Researcher: The target is a TrmH family RNA methyltransferase from Flavobacteriaceae, with this sequence: MLNKNQFKLLQKLSLKKYRNELGLFVVEGKKSIIEFLKAGYKAKAIYATNAFSPHLVGHPLILVSPEELQRLSTLKHPDEGVAIFQQHERKEILQEGLILALDNVQDPGNLGTLIRLCDWFGIETLLCSEQTVDCYNPKVVQASMGSLSRVEVHYLPLEGFLATCALPVYVANLEGENLYTTTFPEDCVIVLGNEANGVSPEVAALANGAITIPRFGKLQQAESLNVAMAGGIIISKVKSKK

The starting design is a 75-residue minibinder: MSEELLKEFDELIKEMRDFPSEKFSEFYLEIVEEAAEAMIEIYLKEKDPEKKKAAMEVIIEKMRKLLEYWKEKNQ

Predicted starting complex, target first:
Amino acid sequence: MLNKNQFKLLQKLSLKKYRNELGLFVVEGKKSIIEFLKAGYKAKAIYATNAFSPHLVGHPLILVSPEELQRLSTLKHPDEGVAIFQQHERKEILQEGLILALDNVQDPGNLGTLIRLCDWFGIETLLCSEQTVDCYNPKVVQASMGSLSRVEVHYLPLEGFLATCALPVYVANLEGENLYTTTFPEDCVIVLGNEANGVSPEVAALANGAITIPRFGKLQQAESLNVAMAGGIIISKVKSKK
Amino acid sequence: MSEELLKEFDELIKEMRDFPSEKFSEFYLEIVEEAAEAMIEIYLKEKDPEKKKAAMEVIIEKMRKLLEYWKEKNQ
């Protein structure tokens, strides 16, 4: 039987304030929990069904019924476990290779997808403005599908970093150089912006260049691409050898 | 030469610092000072002449674009 304090802690962790005060976050689902464990994250507690429990030997397992798991879970169909992990300390930012930076990305789904793209393309460092949605937001964690366990996400004053960074900075913008005719150095920063407003003028003013994914449709009625889709297209082009 | 780039940067930073303060946010002045510190560190610590030149040019370009942005915004 779950006690009131266990349920209350999970509810508190839906709020950034408590995640930060406690240094904790929530991971749901068998696969994601295993990925965080394999990445060396320390669990405070893992609420899991009997079917999942054999995978959790040596971890702080709390057996729960399917009915109890349903009460803990934010998912319509819970996936065998809900875990509370300790947040990691961030490693030093190395100014080399391709760095992805996010200026005020608000949607948890977009951030989760961008984290997956970083994992897929071997971008180990993701920089976020302080206004960007928290990567430990449960919806971000869920959307990242375990990739958050392998990608270092840093929150910092983005303008200060970009001003002092010796790497060329390119912002994704509607009015920039054609992506497919731009040659990128191996060491650079790509900045993606807010879903509604794009990259802020202050951040854009610190860029060495702007890049645009050209529109090919005859009607050209769509105003912009989803930021995660744009990120995938840009990362793919930059990571290609040519 | 990197010494010539440092002189160019010093002139640029002087112009930015002399920009009328009521049109120049405290945040913007902090950015300028952080860039100046980064430039000095690159000039003194980077031993590879080509890497030093490239890094200094990147920062000079950023600050020049920032100054042009502020000039346009405050006209």

Where do they meet?

Modeller: The target offers a helix carrying Glu159 to Thr164, the loop and strand that follow through Val169, and a second stretch from Pro201 to Gly209 that also runs from helix through loop into strand. The binder lays its second and third helices across this site. The structures and effects on binding are a prediction model's estimates, presumably sensible but not measured.

Researcher: What happens with Tyr69→Asn, in the binder's third helix?

Modeller: That design is predicted to bind far worse. Tyr69 rests against the target's Pro201 and Ala205, and with Asn the binder has no reliable placement. A short polar side chain probably cannot cover this nonpolar patch as a ring does.

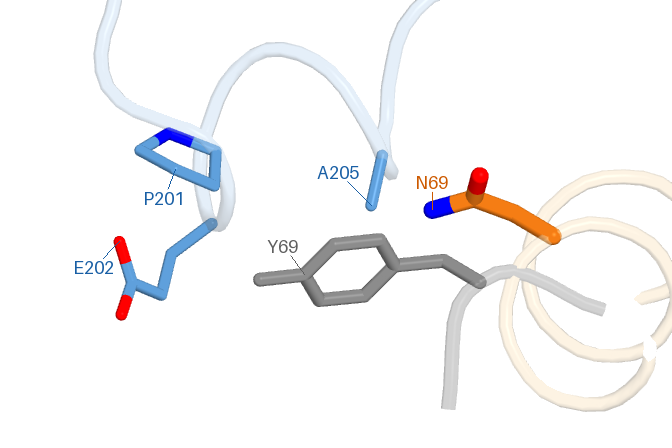
Tyr69→Asn, with the old side chain in gray, the new one in orange, and the target's Pro201, Glu202 and Ala205 in blue. Each close-up shows one of several predicted models, with close polar atoms joined by dashes; a bond that most other predictions lack is treated as absent in the text.

Researcher: And Glu61→Asn, on the same helix?

Modeller: Predicted binding is about the same, so the parent sequence stays. Both side chains hydrogen-bond to the target's Asn208. The packing of Glu61 against that residue goes, as does the bond from the binder's Lys65 to its backbone, apparently at little cost here.

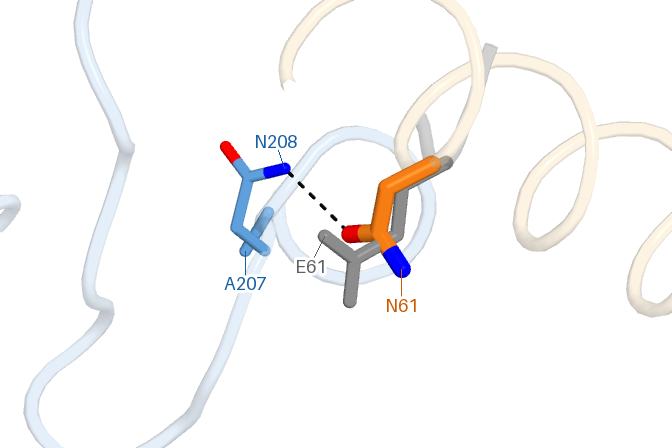
Glu61→Asn beside the target's Ala207 and Asn208.

Researcher: What about Phe27→Glu, in the second helix?

Modeller: It is a large predicted loss. Phe27 lies against the target's Glu159, while the mutant's position is uncertain. The mutation removes the ring and would bring two negative charges together, either of which could be responsible.

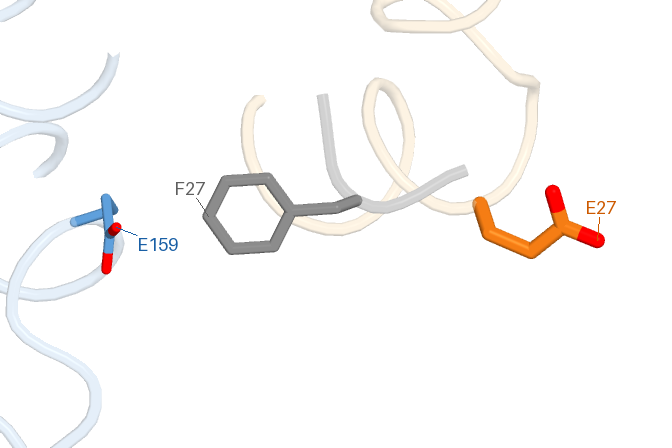
Phe27→Glu overlaid on the parent's pose, near the target's Glu159.

Researcher: How does Ile59→Ala fare, in the third helix?

Modeller: It is predicted to destabilize the complex greatly. Ile59 only grazes the target's Ala163, Thr164 and Cys165, so its contacts don't explain why the mutant lacks a dependable pose. It may help hold the binder's own helices together.

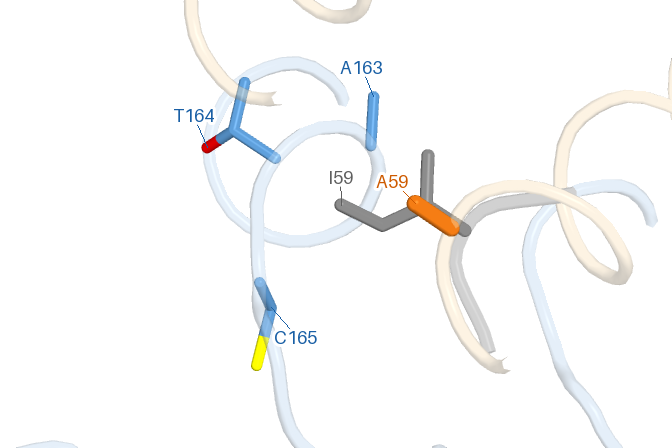
Ile59→Ala with the target's Ala163, Thr164 and Cys165.

Researcher: And Lys65→Met, further along that helix?

Modeller: This design is predicted to bind worse. Lys65 donates a hydrogen bond to the backbone of the target's Asn208, which Met cannot do, and no clear docking emerges. Glu61→Asn loses that bond without evident harm, though, so the bond alone may not explain it.

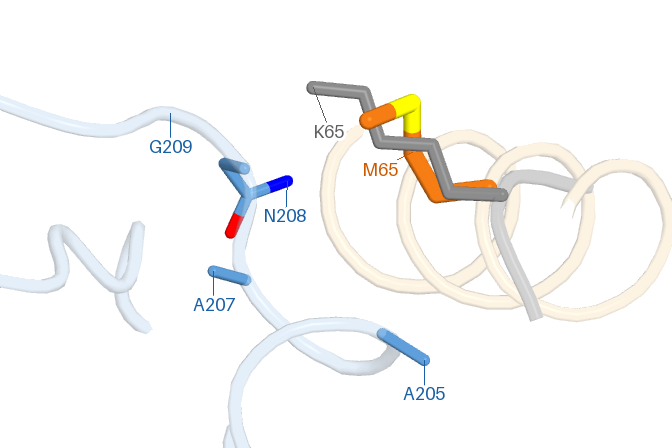
Lys65→Met near the target's Ala205, Ala207, Asn208 and Gly209.

Researcher: What does Val58→Tyr do, also in the third helix?

Modeller: The predicted loss is large. Val58 nestles against the target's Ala166, Leu167 and Pro168, and its backbone hydrogen-bonds to Asn208. The Tyr design cannot be placed with confidence, perhaps because the rigid ring is too bulky beside this loop.

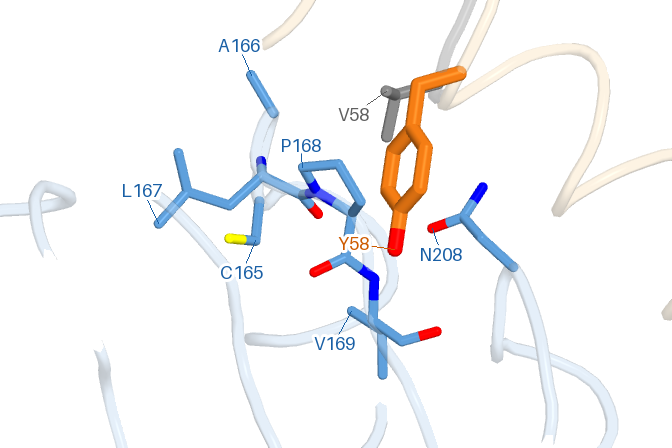
Val58→Tyr overlaid on the parent's pose, with the target's Cys165 to Val169 and Asn208.

Researcher: What about Tyr69→Phe?

Modeller: Predicted binding is essentially unchanged, and the parent sequence keeps Tyr. Phe still covers the target's Pro201 and Ala205 and also touches Glu202, while the binder's Lys65 gains a hydrogen bond to the backbone of Ala207. Taken with the Asn design, this suggests the ring matters more than the hydroxyl.

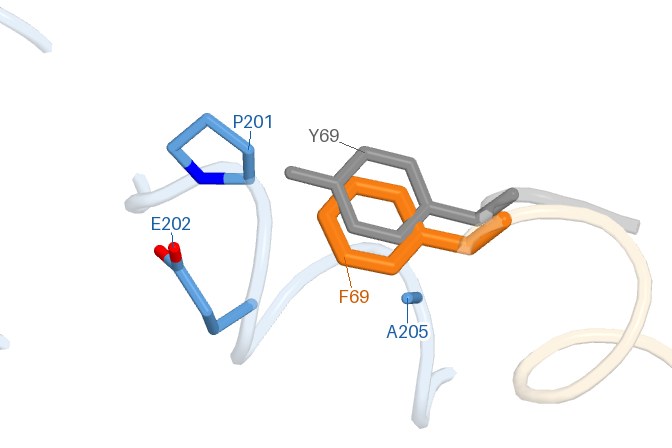
Tyr69→Phe beside the target's Pro201, Glu202 and Ala205.

Researcher: And Val58→Ala?

Modeller: It is predicted to bind much worse. Where Val sits against the target's loop from Ala166 to Pro168, Ala yields no trustworthy arrangement. A lone methyl group probably leaves a gap, so this position seems sensitive to too little bulk as well as too much.

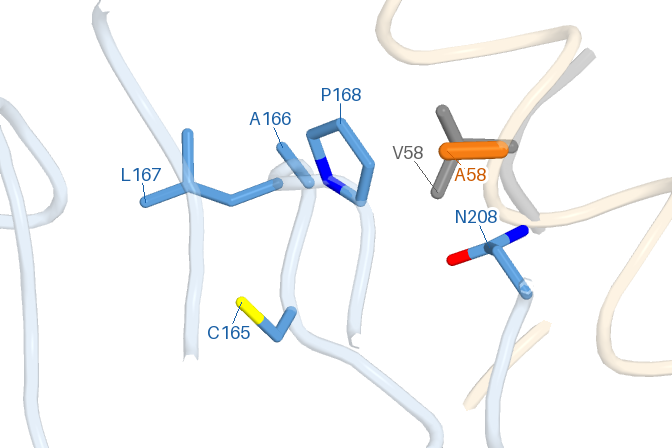
Val58→Ala with the target's Cys165 to Pro168 and Asn208.

Researcher: How about Ala55→Ile, a turn earlier in the third helix?

Modeller: That mutation is predicted to destabilize the complex severely. Ala55 just brushes the target's Ala166, and with Ile the pose becomes uncertain. There may be no room for a larger, branched side chain.

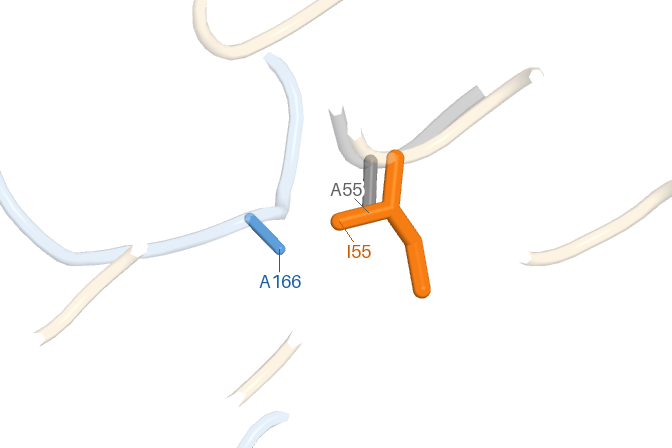
Ala55→Ile overlaid on the parent's pose, next to the target's Ala166.

Researcher: What happens with Val58→Arg?

Modeller: It is a predicted loss, though milder than with Tyr or Ala. Arg keeps contact with the target's Leu167 and Pro168 and hydrogen-bonds to the backbone of Ala166, but its own backbone no longer bonds to Asn208. Nearby, the binder's Ala55 settles against Ala166, and Lys65 shifts its bond from Asn208 to Ala207. The binder's Lys62 reaches Leu206 but loses its bond to Leu167 and its contact with Val169. Accommodating so long a side chain may cost more than the new contacts return.

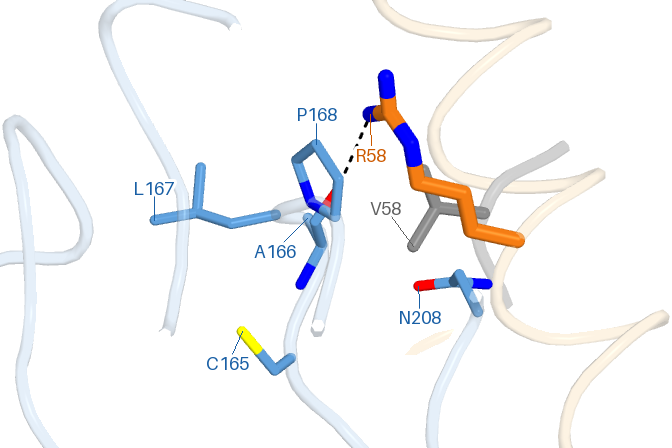
Val58→Arg with the target's Cys165 to Pro168 and Asn208.

Researcher: And Ala35→Ser, in the second helix?

Modeller: The design is predicted to bind worse. Either residue only skims the target's Ala163 and Thr164, so the contacts give no explanation. Ser favors helices less than Ala does, which might contribute.

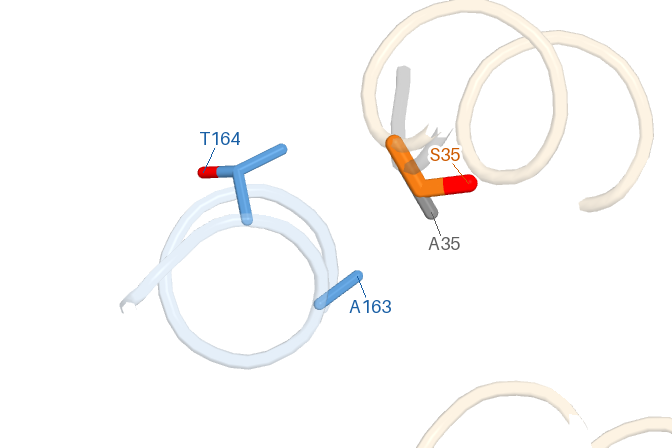
Ala35→Ser near the target's Ala163 and Thr164.

Researcher: What does Phe27→Tyr do?

Modeller: It is predicted to bind better, and this design becomes the parent sequence. The ring still lies against the target's Glu159, and the added hydroxyl hydrogen-bonds to it. The binder's Tyr69 also gains a bond to the target's Glu202. A ring carrying a donor seems to suit Glu159, whereas a second carboxylate does not.

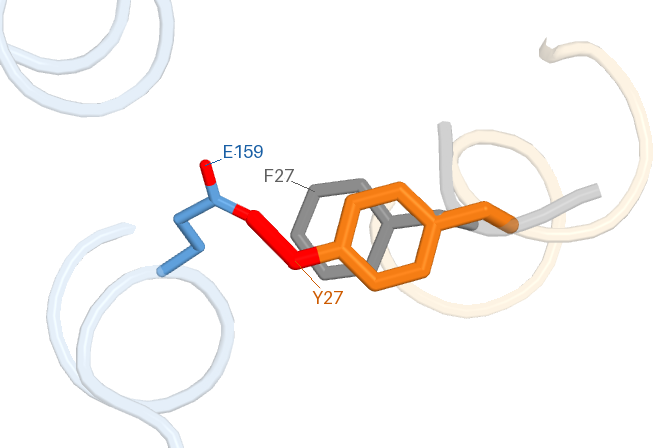
Phe27→Tyr beside the target's Glu159.

Researcher: What about Lys62→Arg, in the third helix?

Modeller: It is predicted to stabilize the complex, and joins Tyr27 in the parent sequence. Lys hydrogen-bonds to the backbone of the target's Leu162, Cys165 and Leu167, where the helix gives way to the loop. Arg keeps those bonds and adds others to Asn208 and the backbone of Ala163 and Leu206, while its packing shifts from Val169 and Asn208 to Leu162, Ala163, Cys165 and Leu206. Its broad guanidinium group probably serves the exposed carbonyls better than a single amine. Elsewhere, the binder's Ala55 replaces Val58 against Ala166, and Tyr69 loses its bond to Glu202.

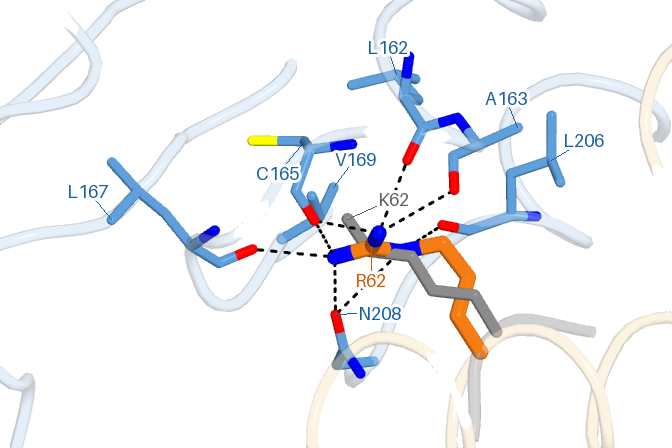
Lys62→Arg among the target's Leu162, Ala163, Cys165, Leu167, Val169, Leu206 and Asn208.

Researcher: And Ala55→Leu?

Modeller: That is a large predicted loss, so Ala stays. In the parent, Ala55 now sits directly against the target's Ala166, and the Leu design finds no convincing fit. As with Ile, crowding is the likely cause.

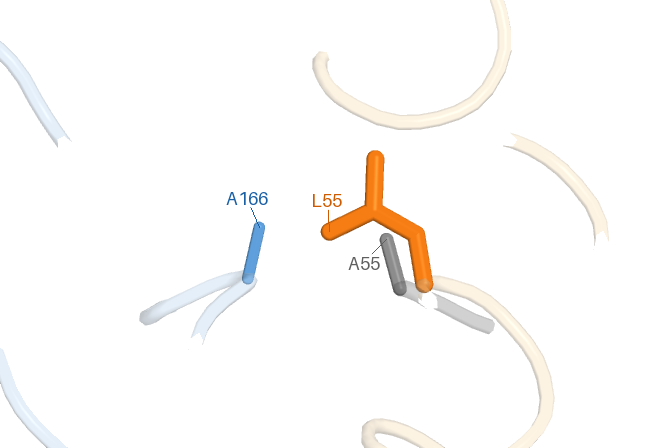
Ala55→Leu overlaid on the parent's pose, next to the target's Ala166.

Researcher: How does Val58→Asn fare?

Modeller: It brings a predicted gain and is carried forward. Asn preserves Val's contacts with the target's Leu167, Pro168 and Asn208, and adds a hydrogen bond to the backbone of Ala166. Arg at this position makes that bond too, but Asn does so at nearly Val's size, which may be the difference. The binder's Ala35 now meets Ala163. Arg62 trades its packing against Leu162 and Ala163 for Val169 and Ala207, and gives up its bond to Leu206.

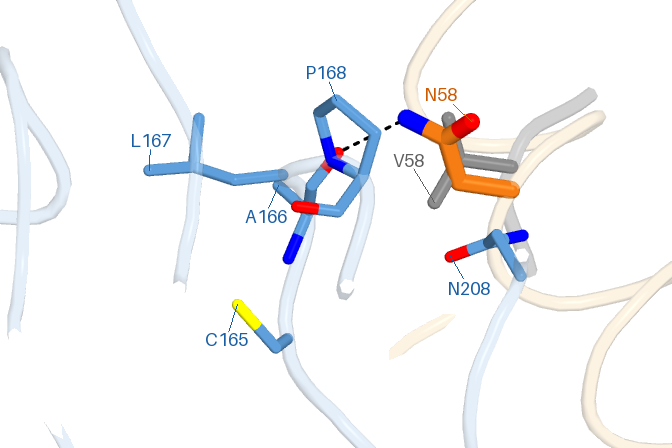
Val58→Asn with the target's Cys165 to Pro168 and Asn208.

Researcher: Which design comes out best overall?

Modeller: The one combining Phe27→Tyr, Lys62→Arg and Val58→Asn, which has a confidently modelled interface and is predicted to bind far better than the start: MSEELLKEFDELIKEMRDFPSEKFSEYYLEIVEEAAEAMIEIYLKEKDPEKKKAAMENIIERMRKLLEYWKEKNQ

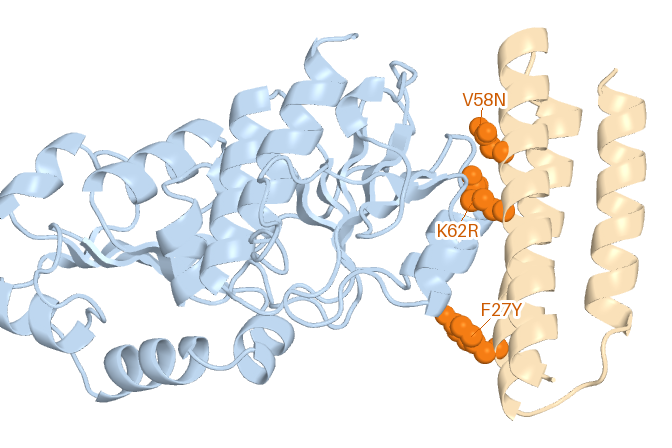
The final complex, with the target in pale blue, the binder in pale orange, and the binder's Tyr27, Asn58 and Arg62 as orange spheres.

Researcher: So what does this target want from a binder?

Modeller: The predictions favor hydrogen-bond donors facing its exposed backbone. The binder's Arg62 engages the end of the helix and the loop at Leu162, Cys165 and Leu167, a compact Asn58 reaches Ala166, and Lys65 reaches Ala207 and Asn208. On the flanks they favor aromatic rings: Tyr27 against the target's Glu159, and Tyr or Phe at binder position 69 over Pro201 and Ala205. In the final model, the binder's Tyr28 also touches Glu202, Lys73 forms a salt bridge with it, and Leu66 rests on Leu206, though no mutation tests these.

On the binder, the predictions also favor keeping Ala at 35 and 55 and Ile at 59, while 61 tolerates Asn. They argue against an acid facing the target's Glu159, bulk at 55, a tiny, long or aromatic side chain at 58, a nonpolar replacement for Lys65, and a small polar residue in place of the ring at 69.